The binder covers a patch of a UBC core domain-containing protein from Pleistophoridae, where an aromatic-rich helix lies beside several loops. The starting design, a 74-residue minibinder, meets this surface with its second and third helices.

Target sequence: MKLNKMNVRFLKEVKNLKNSMPAHFKLVTHNNTTLILDVYGAPSTIYSGEIFTLKIEINDNYPIDPPTAVFIKNIPENEHVYTNGHICISVLHDDWSPAMTLEMVVIAILSMLSDAKKKSKPPDNYFYTVFKRNKSPRDTKWVYHK

Starting design: DKLKKELIKLAKEIIRLIKRLSKTGKIDKFRMKKMIDEVEEILKEVEKNKFDKKEIKKFIKLFKKFIEVLEKKQ

Co-folded model of the target and the binder:
């Protein structure tokens, strides 16, 4: 990786998060392309007392391309979260715009968790996970997983 | 042929169930669109003969399982 491929926008957003972390998040670590946070289930929700580890990554085209967000430890059972940790919400896809920030993304993910009334899997979970959708939520190529 | 016709029939049922779940508020429009696109993409690849008979049989099994899940969610 060349020295000047650091994403200034991403690093600024990480610094802002470190200075003013939203409630229910704790910084675990970060590098030039990756941000890892612990997400605490809010007390008034079905996830009270649970801690989920969220990995946020950017590619070279951020913020034109959205970040990816995946749960990598203690994956919540939620209708928007596949059992492989992939998150299915519109702000990471169709509703993304370069004006959105990583802070807005993590708040949307907390809202997704907090809105759940019961623990359930996505309807297409079996279908999605059997094909492994290229190991990244960004990829669309079908790969048959034996 | 026979396997392709069965897969198309299952896909139509899946899409119908997905649309009903969205209309009754059980899934949002983004999820509906994503799931329909998944099914339609597989049909396009099958029509282009990108999959052999063994792979098409596996898709039939997966589509039948998907129908079961969708019916239980209604």
């Amino acid at each position: 990786m060349k020295l000047n491929k650091m994403n200034v926008r991403f690093l600024k957003e990480v610094k802002n998060l470190k200075n003013s972390m939203p409630a229910h998040f704790k910084l675990v670590t970060h590098n030039n392309t990756t941000l890892i946070l612990d997400v605490y289930g809010a007390p008034s929700t079905i996830y009270s007392g649970e801690i989920f580890t969220l990995k946020i990554e950017i590619n070279d085209n951020y913020p034109i391309d959205p970040p990816t967000a995946v749960f990598i430890k203690n994956i919540p059972e939620n209708e928007h979260v596949y059992t492989n940790g992939h998150i299915c919400i519109s702000v990471l896809h169709d509703d993304w715009s370069p004006a959105m920030t990583l802070e807005m993304v993590v708040i949307a993910i907390l809202s997704m968790l907090s809105d759940a009334k019961k623990k359930s899997k996505p309807p297409d979970n079996y279908f999605y996970t059997v094909f492994k959708r290229n190991k990244s939520p960004r990829d669309t190529k079908w790969v048959y997983h034996k | 042929d026979k396997l392709k016709k069965e897969l198309i029939k299952l896909a139509k049922e899946i899409i119908r169930l997905i649309k009903r779940l969205s209309k009754t508020g059980k899934i949002d429009k983004f999820r509906m669109k994503k799931m329909i696109d998944e099914v339609e993409e597989i049909l396009k690849e099958v029509e282009k003969n990108k999959f052999d008979k063994k792979e098409i049989k596996k898709f039939i099994k997966l589509f039948k399982k998907f129908i079961e899940v969708l019916e239980k969610k209604q």

All structures and outcomes here are model predictions that have not been checked by experiment. Each candidate is compared with the working design, the best one so far. Substitutions are always in the binder, and residues numbered above 74 belong to the target.

## Candidate 1: M35Q and E45R

Both sit in helix 2, where Met35 rests against target Pro123 and Asp124, and Glu45 has no steady partner. The modelled interaction gets weaker, with no reliable placement of the binder. Polar glutamine may suit the proline ring less well than methionine, though E45R could also be responsible.

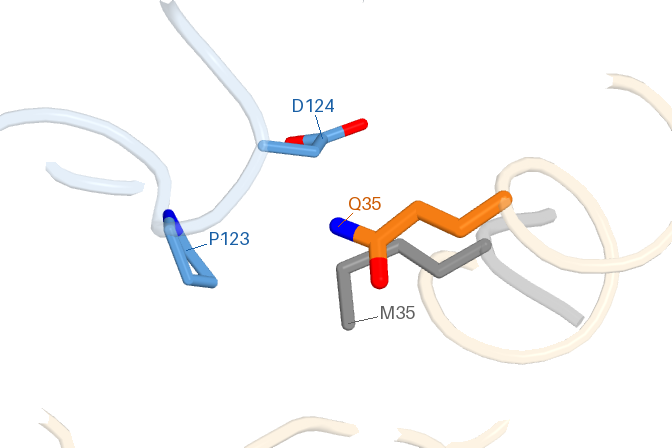
M35Q near Pro123 and Asp124, with the old side chain gray, the new one orange and target residues blue. Each close-up shows one of several predicted models, with close polar atoms joined by dashes; the text counts only contacts that most of the models share.

## Candidate 2: F59M and F66V

In helix 3, Phe59 contacts target Phe131, and Phe66 contacts Asp124. Replacing both weakens the modelled interaction and leaves the pose uncertain. The lost rings probably supplied useful packing surface.

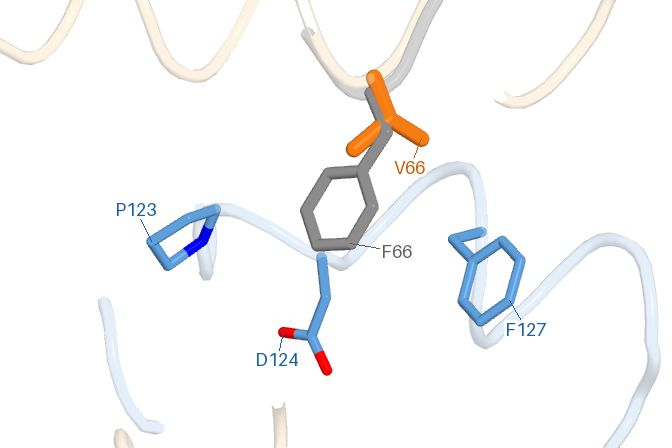
F66V laid onto the earlier pose, near Pro123, Asp124 and Phe127.

## Candidate 3: I27A and E38N

Loop residue Ile27 grazes target Pro123. Glu38, in helix 2, touches Phe127 and Trp142 but lies near the like-charged Asp124. The result is a weaker modelled interaction without a dependable pose. Asparagine removes the charge but may be too short and polar for these rings.

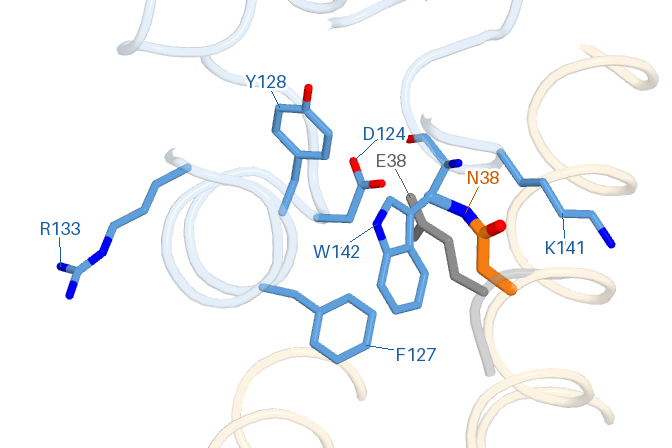
E38N with Asp124, Phe127, Tyr128 and Trp142.

## Candidate 4: I27T and F30S

Ile27 only brushes target Pro123, whereas Phe30 in helix 2 nestles against Cys88, Ile89, Ser90, His93 and Asp94. The modelled interaction weakens, and no convincing pose emerges. Serine's inability to fill the phenylalanine's place is the likelier cause.

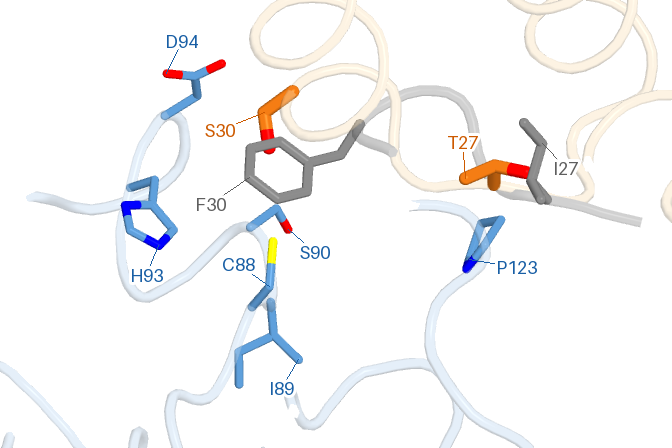
F30S and I27T with Cys88, Ile89, Ser90, His93, Asp94 and Pro123.

## Candidate 5: F63L and K65L

These helix 3 residues face the target helix, Phe63 at Phe127 and Lys65 at Tyr126. With two leucines the modelled interaction is weaker and the placement unclear. Leucine may lack the flat face of one or the reach of the other.

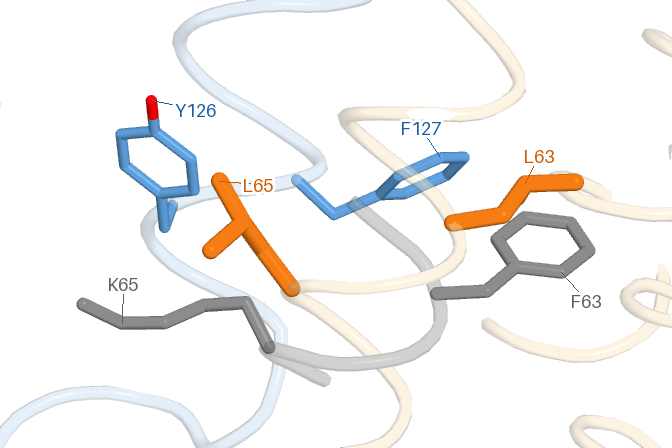
F63L and K65L beside Tyr126 and Phe127.

## Candidate 6: E55Q and K61P

Neither Glu55 nor Lys61, both in helix 3, holds a steady target contact. The modelled interaction gets stronger, and this becomes the working design. Gln55 just reaches target Tyr144, while Pro61 has no steady partner. Elsewhere Phe66 gains contact with Phe127 as Glu38 loses it. These small changes do not explain the gain, especially since proline usually strains a helix.

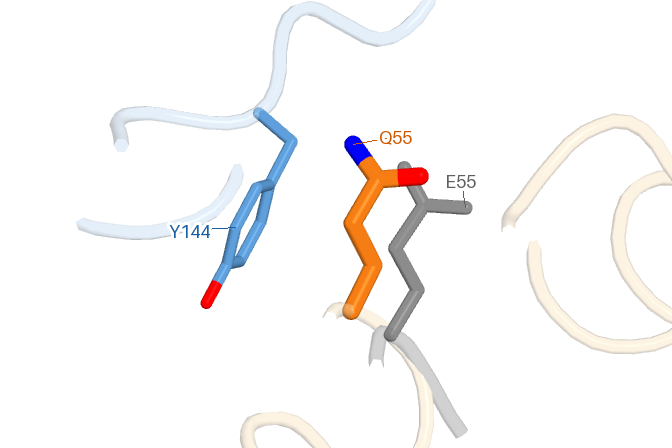
E55Q beside Tyr144.

## Candidate 7: K44D and F59Y

Lys44 in helix 2 has no regular target partner, and Phe59 lies against target Phe131. This pair gives a weaker modelled interaction, with the pose unresolved. Tyrosine's hydroxyl may be awkward in a nonpolar contact, but it is not tested alone.

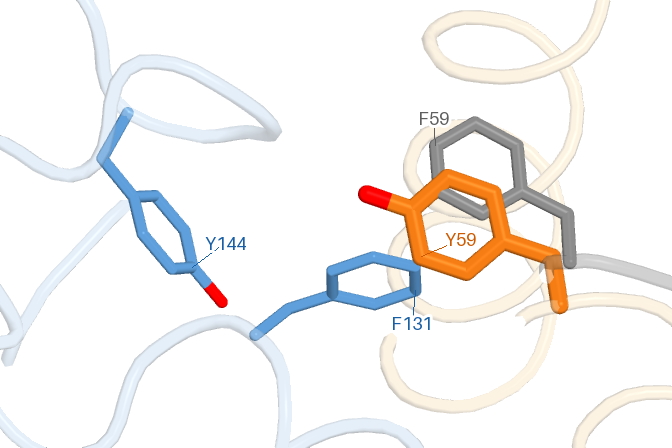
F59Y near Phe131 and Tyr144.

## Candidate 8: F59I and F63Y

Phe59 meets target Phe131, and Phe63 meets both Phe127 and Phe131. The modelled interaction becomes much weaker, and the binder cannot be placed reliably. Losing one ring and adding a hydroxyl to the other plausibly disrupts this aromatic cluster.

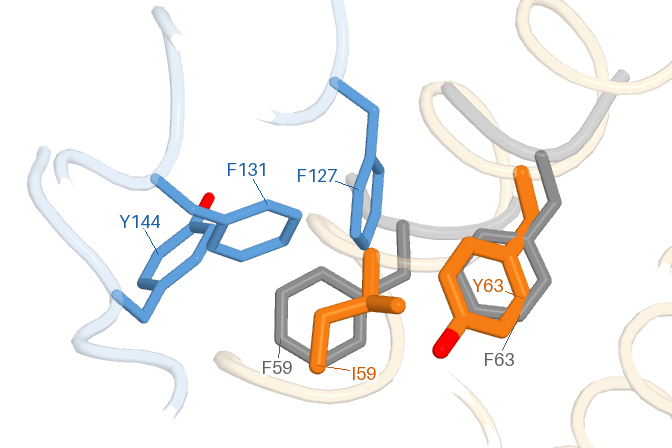
F59I and F63Y with Phe127, Phe131 and Tyr144.

## Candidate 9: K34R and K58E

Lys34 in helix 2 leans on target Tyr82 and Cys88, while Lys58 in helix 3 has no lasting contact. Together the substitutions strengthen the modelled interaction, and both are kept. Arg34 only skims Cys88 and His93. Glu58, however, lies against Tyr144, hydrogen bonds to it and forms a salt bridge with Lys146, which makes the charge reversal the likelier contributor.

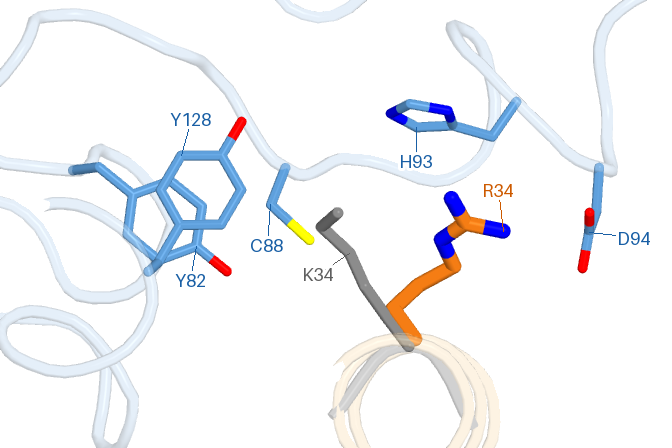
K34R among Tyr82, Cys88, His93, Asp94 and Tyr128.

## Candidate 10: F59M and F66M

Phe59 now touches target Phe131 and Tyr144, and Phe66 touches Asp124 and Phe127. A much weaker modelled interaction follows, with no trustworthy pose. Methionine is hydrophobic too, so ring shape probably matters at one or both sites.

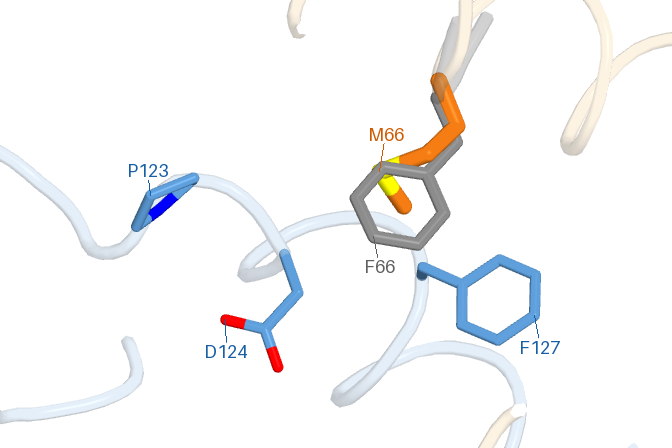
F66M laid onto the earlier pose, near Pro123, Asp124 and Phe127.

## Candidate 11: E38D and L70Y

Glu38 sits against target Phe127 and Trp142, still near Asp124, and Leu70 in helix 3 grazes Pro123. The modelled interaction weakens sharply, leaving the placement in doubt. Aspartate keeps the unfavorable charge with less reach, and the bulkier tyrosine may crowd its surroundings.

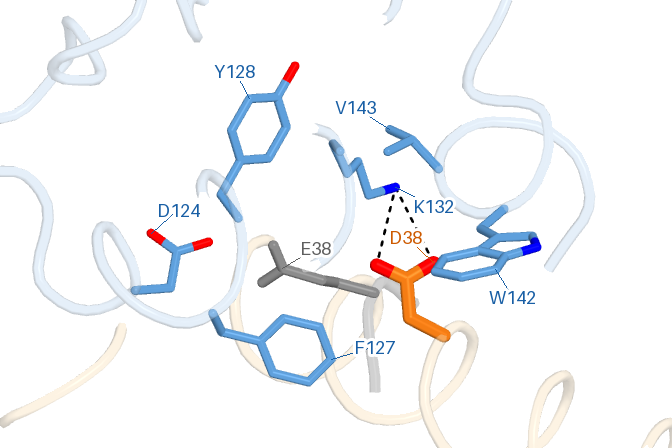
E38D with Asp124, Phe127, Tyr128 and Trp142.

## Candidate 12: E38M and K44D

Glu38 again starts beside target Asp124, Phe127 and Trp142, and Lys44 has no steady partner. Here the modelled interaction gets stronger, and both substitutions join the working design. Met38 contacts Asp124, Phe127, Tyr128 and Trp142, and Gln55 settles against Tyr144. Asp44 makes no steady contact, so methionine is the likelier cause. Unlike asparagine or aspartate, it offers the rings a long, nonpolar side chain.

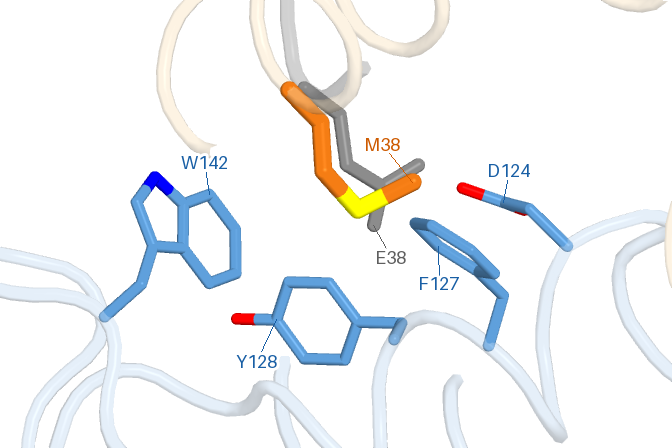
E38M among Asp124, Phe127, Tyr128 and Trp142.

## Candidate 13: L62A and V69N

In helix 3, Leu62 touches target Tyr126, Phe131 and Tyr144, and Val69 touches Pro123. The modelled interaction strengthens, and both are carried forward.

The pose shifts. Ala62 sits against Tyr126, Phe127 and Val130, and Asn69 adds a hydrogen bond to the backbone of Pro123. Binder Arg31 hydrogen bonds to His80, Met38 trades Asp124 for Phe131, and Val39 reaches Phe127, while Glu41 and Ile42 lose their contacts with Trp142. The small alanine may let the helices settle together differently, with asparagine securing the new position.

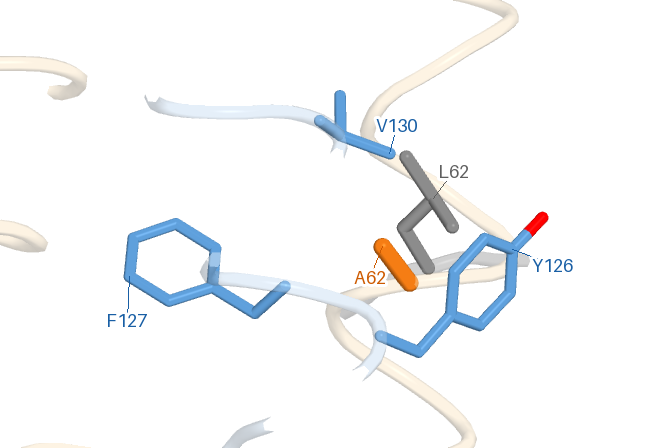
L62A with Tyr126, Phe127 and Val130, the old binder laid onto the new pose.

## Candidate 14: E58Y and F59Y

In the shifted pose, Glu58 touches target Val130, forms a salt bridge with Arg133 and hydrogen bonds to Asn134. Phe59 contacts Phe127, Val130, Phe131 and Asn134. The modelled interaction is far weaker. Both tyrosines retain only Val130, and binder Glu41 loses its salt bridge to Lys135. Lost charge pairing and lost aromatic packing probably both count.

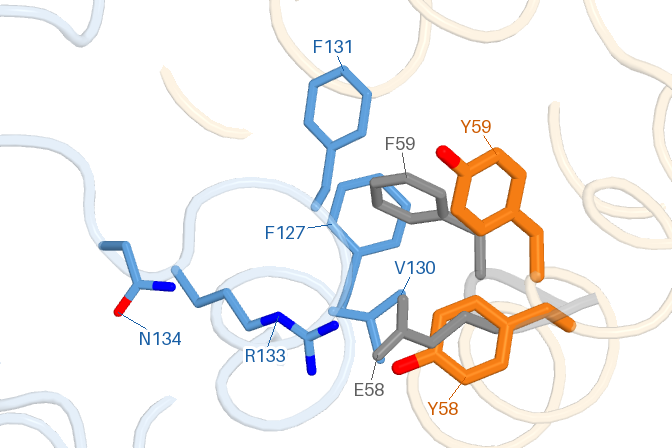
F59Y and E58Y with Phe127, Val130, Phe131, Arg133 and Asn134.

## Candidate 15: F30W and D37Y

Phe30 occupies its site by target Cys88, Ile89, Ser90, His93 and Asp94, while Asp37 in helix 2 has no steady partner. The modelled interaction gets weaker. Trp30 keeps the same neighbors and even hydrogen bonds to Asp94, and Tyr37 finds no lasting contact, so the contacts do not explain the decline.

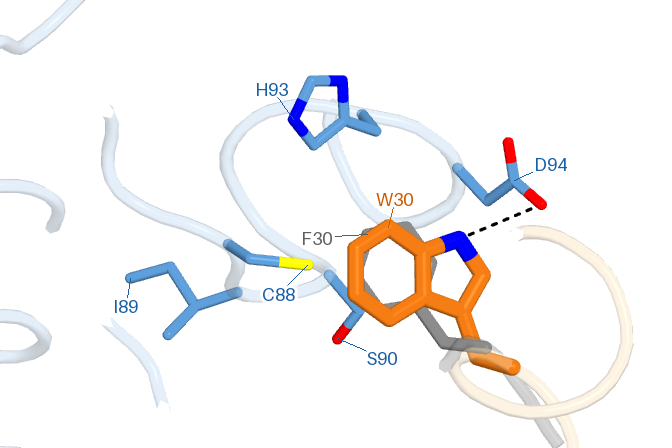
F30W with Cys88, Ile89, Ser90, His93 and Asp94.

## Candidate 16: I42T and E58D

Ile42 in helix 2 lies against target Phe127 and Phe131, and Glu58 engages Val130, Arg133 and Asn134. The modelled interaction weakens greatly. Thr42 keeps only Phe127, Asp58 merely brushes Phe131, and binder Met38 loses Tyr128 and Phe131. Aspartate's charge alone seems insufficient without glutamate's length, and threonine offers less nonpolar surface.

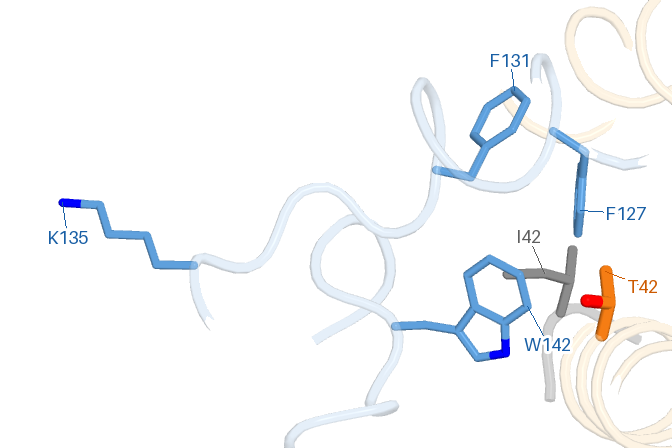
I42T near Phe127, Phe131, Lys135 and Trp142.

## Candidate 17: E58K and L70K

Glu58 pairs with target Arg133 and Asn134, while Leu70 lightly touches Pro123. Two lysines make the modelled interaction much weaker, with no credible pose. Lys58 would face a like charge at Arg133, and Lys70 may disturb the binder's own packing.

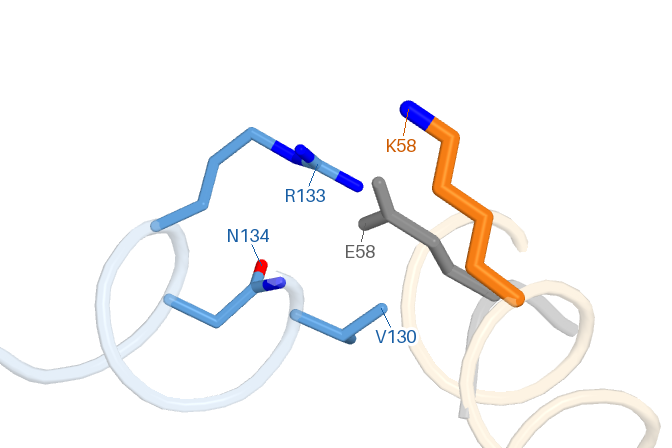
E58K laid onto the earlier pose, near Val130, Arg133 and Asn134.

## Candidate 18: E41Q and F59K

Glu41 in helix 2 touches target Phe131 and Thr140 and forms a salt bridge with Lys135. Phe59 lies among Phe127, Val130, Phe131 and Asn134. The outcome is a far weaker modelled interaction. Gln41 contacts Trp142 instead, Lys59 keeps only Phe131, and binder Glu58 loses its bridge to Arg133. Removing a paired charge while putting another among nonpolar residues is probably costly on both counts.

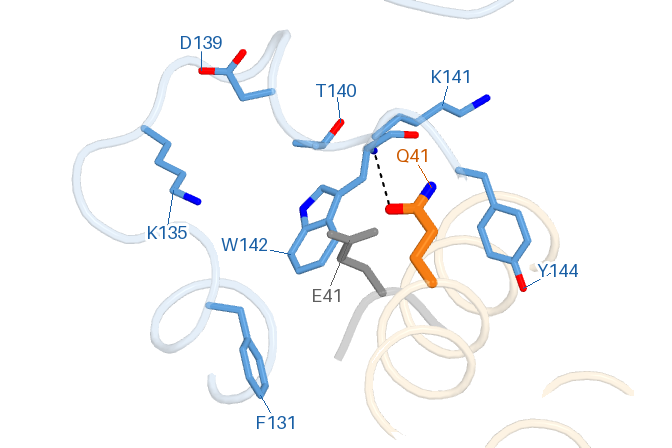
E41Q with Phe131, Lys135, Thr140 and Trp142.

## Candidate 19: D37G and K73H

Asp37 has no steady target contact, while Lys73 in helix 3 touches target Pro123 and forms a salt bridge with Glu79. The modelled interaction gets much weaker, and the pose shifts. His73 keeps Pro123 but loses the bridge, Gly37 grazes Trp142, and binder Met38 and Val39 lose Phe131 and Phe127, respectively. Histidine is shorter and mostly neutral, and glycine may loosen helix 2, so either could contribute.

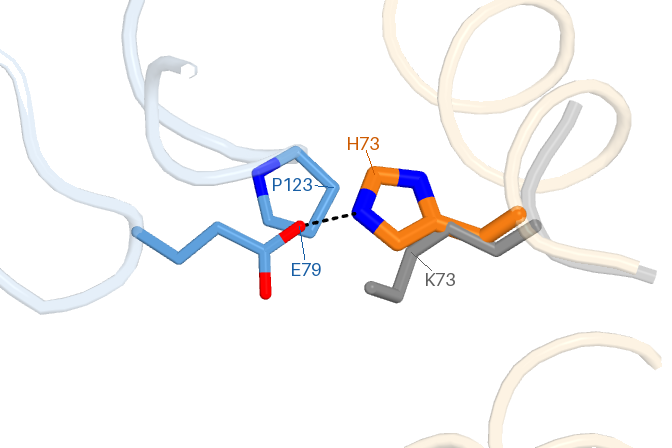
K73H beside Glu79 and Pro123.

## What the predictions favor

The best design is candidate 13, which carries K34R, E38M, K44D, E55Q, K58E, K61P, L62A and V69N. Its modelled interaction is far stronger than the starting design's, and its interface is confidently predicted.

Final design: DKLKKELIKLAKEIIRLIKRLSKTGKIDKFRMKRMIDMVEEILDEVEKNKFDKKQIKEFIPAFKKFIENLEKKQ

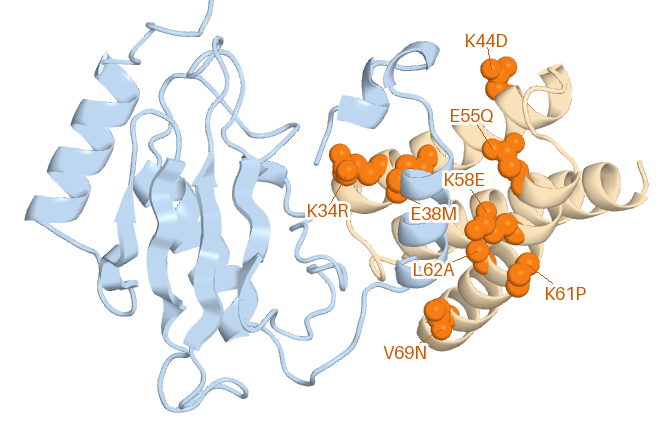
The final complex, with the target pale blue, the binder pale orange and side chains that differ from the start as orange spheres.

Substitutions always came in pairs, so preferences at single positions are inferences. The predictions favor a nonpolar center over target Phe127 and Phe131, built from binder Met38, Val39, Ile42 and phenylalanines at 59, 63 and 66, with a small Ala62 facing Tyr126 and Val130. Binder Phe30 fills a separate site by Cys88 and His93, while Met35 and Asn69 meet Pro123, the latter through a backbone hydrogen bond.

Around that center, they favor long side chains with complementary charges: binder Glu58 for target Arg133, Glu41 and Glu45 for Lys135, Arg31 for Asp124 and Lys73 for Glu79. Binder Arg34 and Gln55 add hydrogen bonds to His93 and Asn134.

They argue against replacing the interface phenylalanines, even with tyrosine or methionine, against short polar residues at binder positions 38 and 42, and against shortening, neutralizing or reversing the charged side chains that form the salt bridges.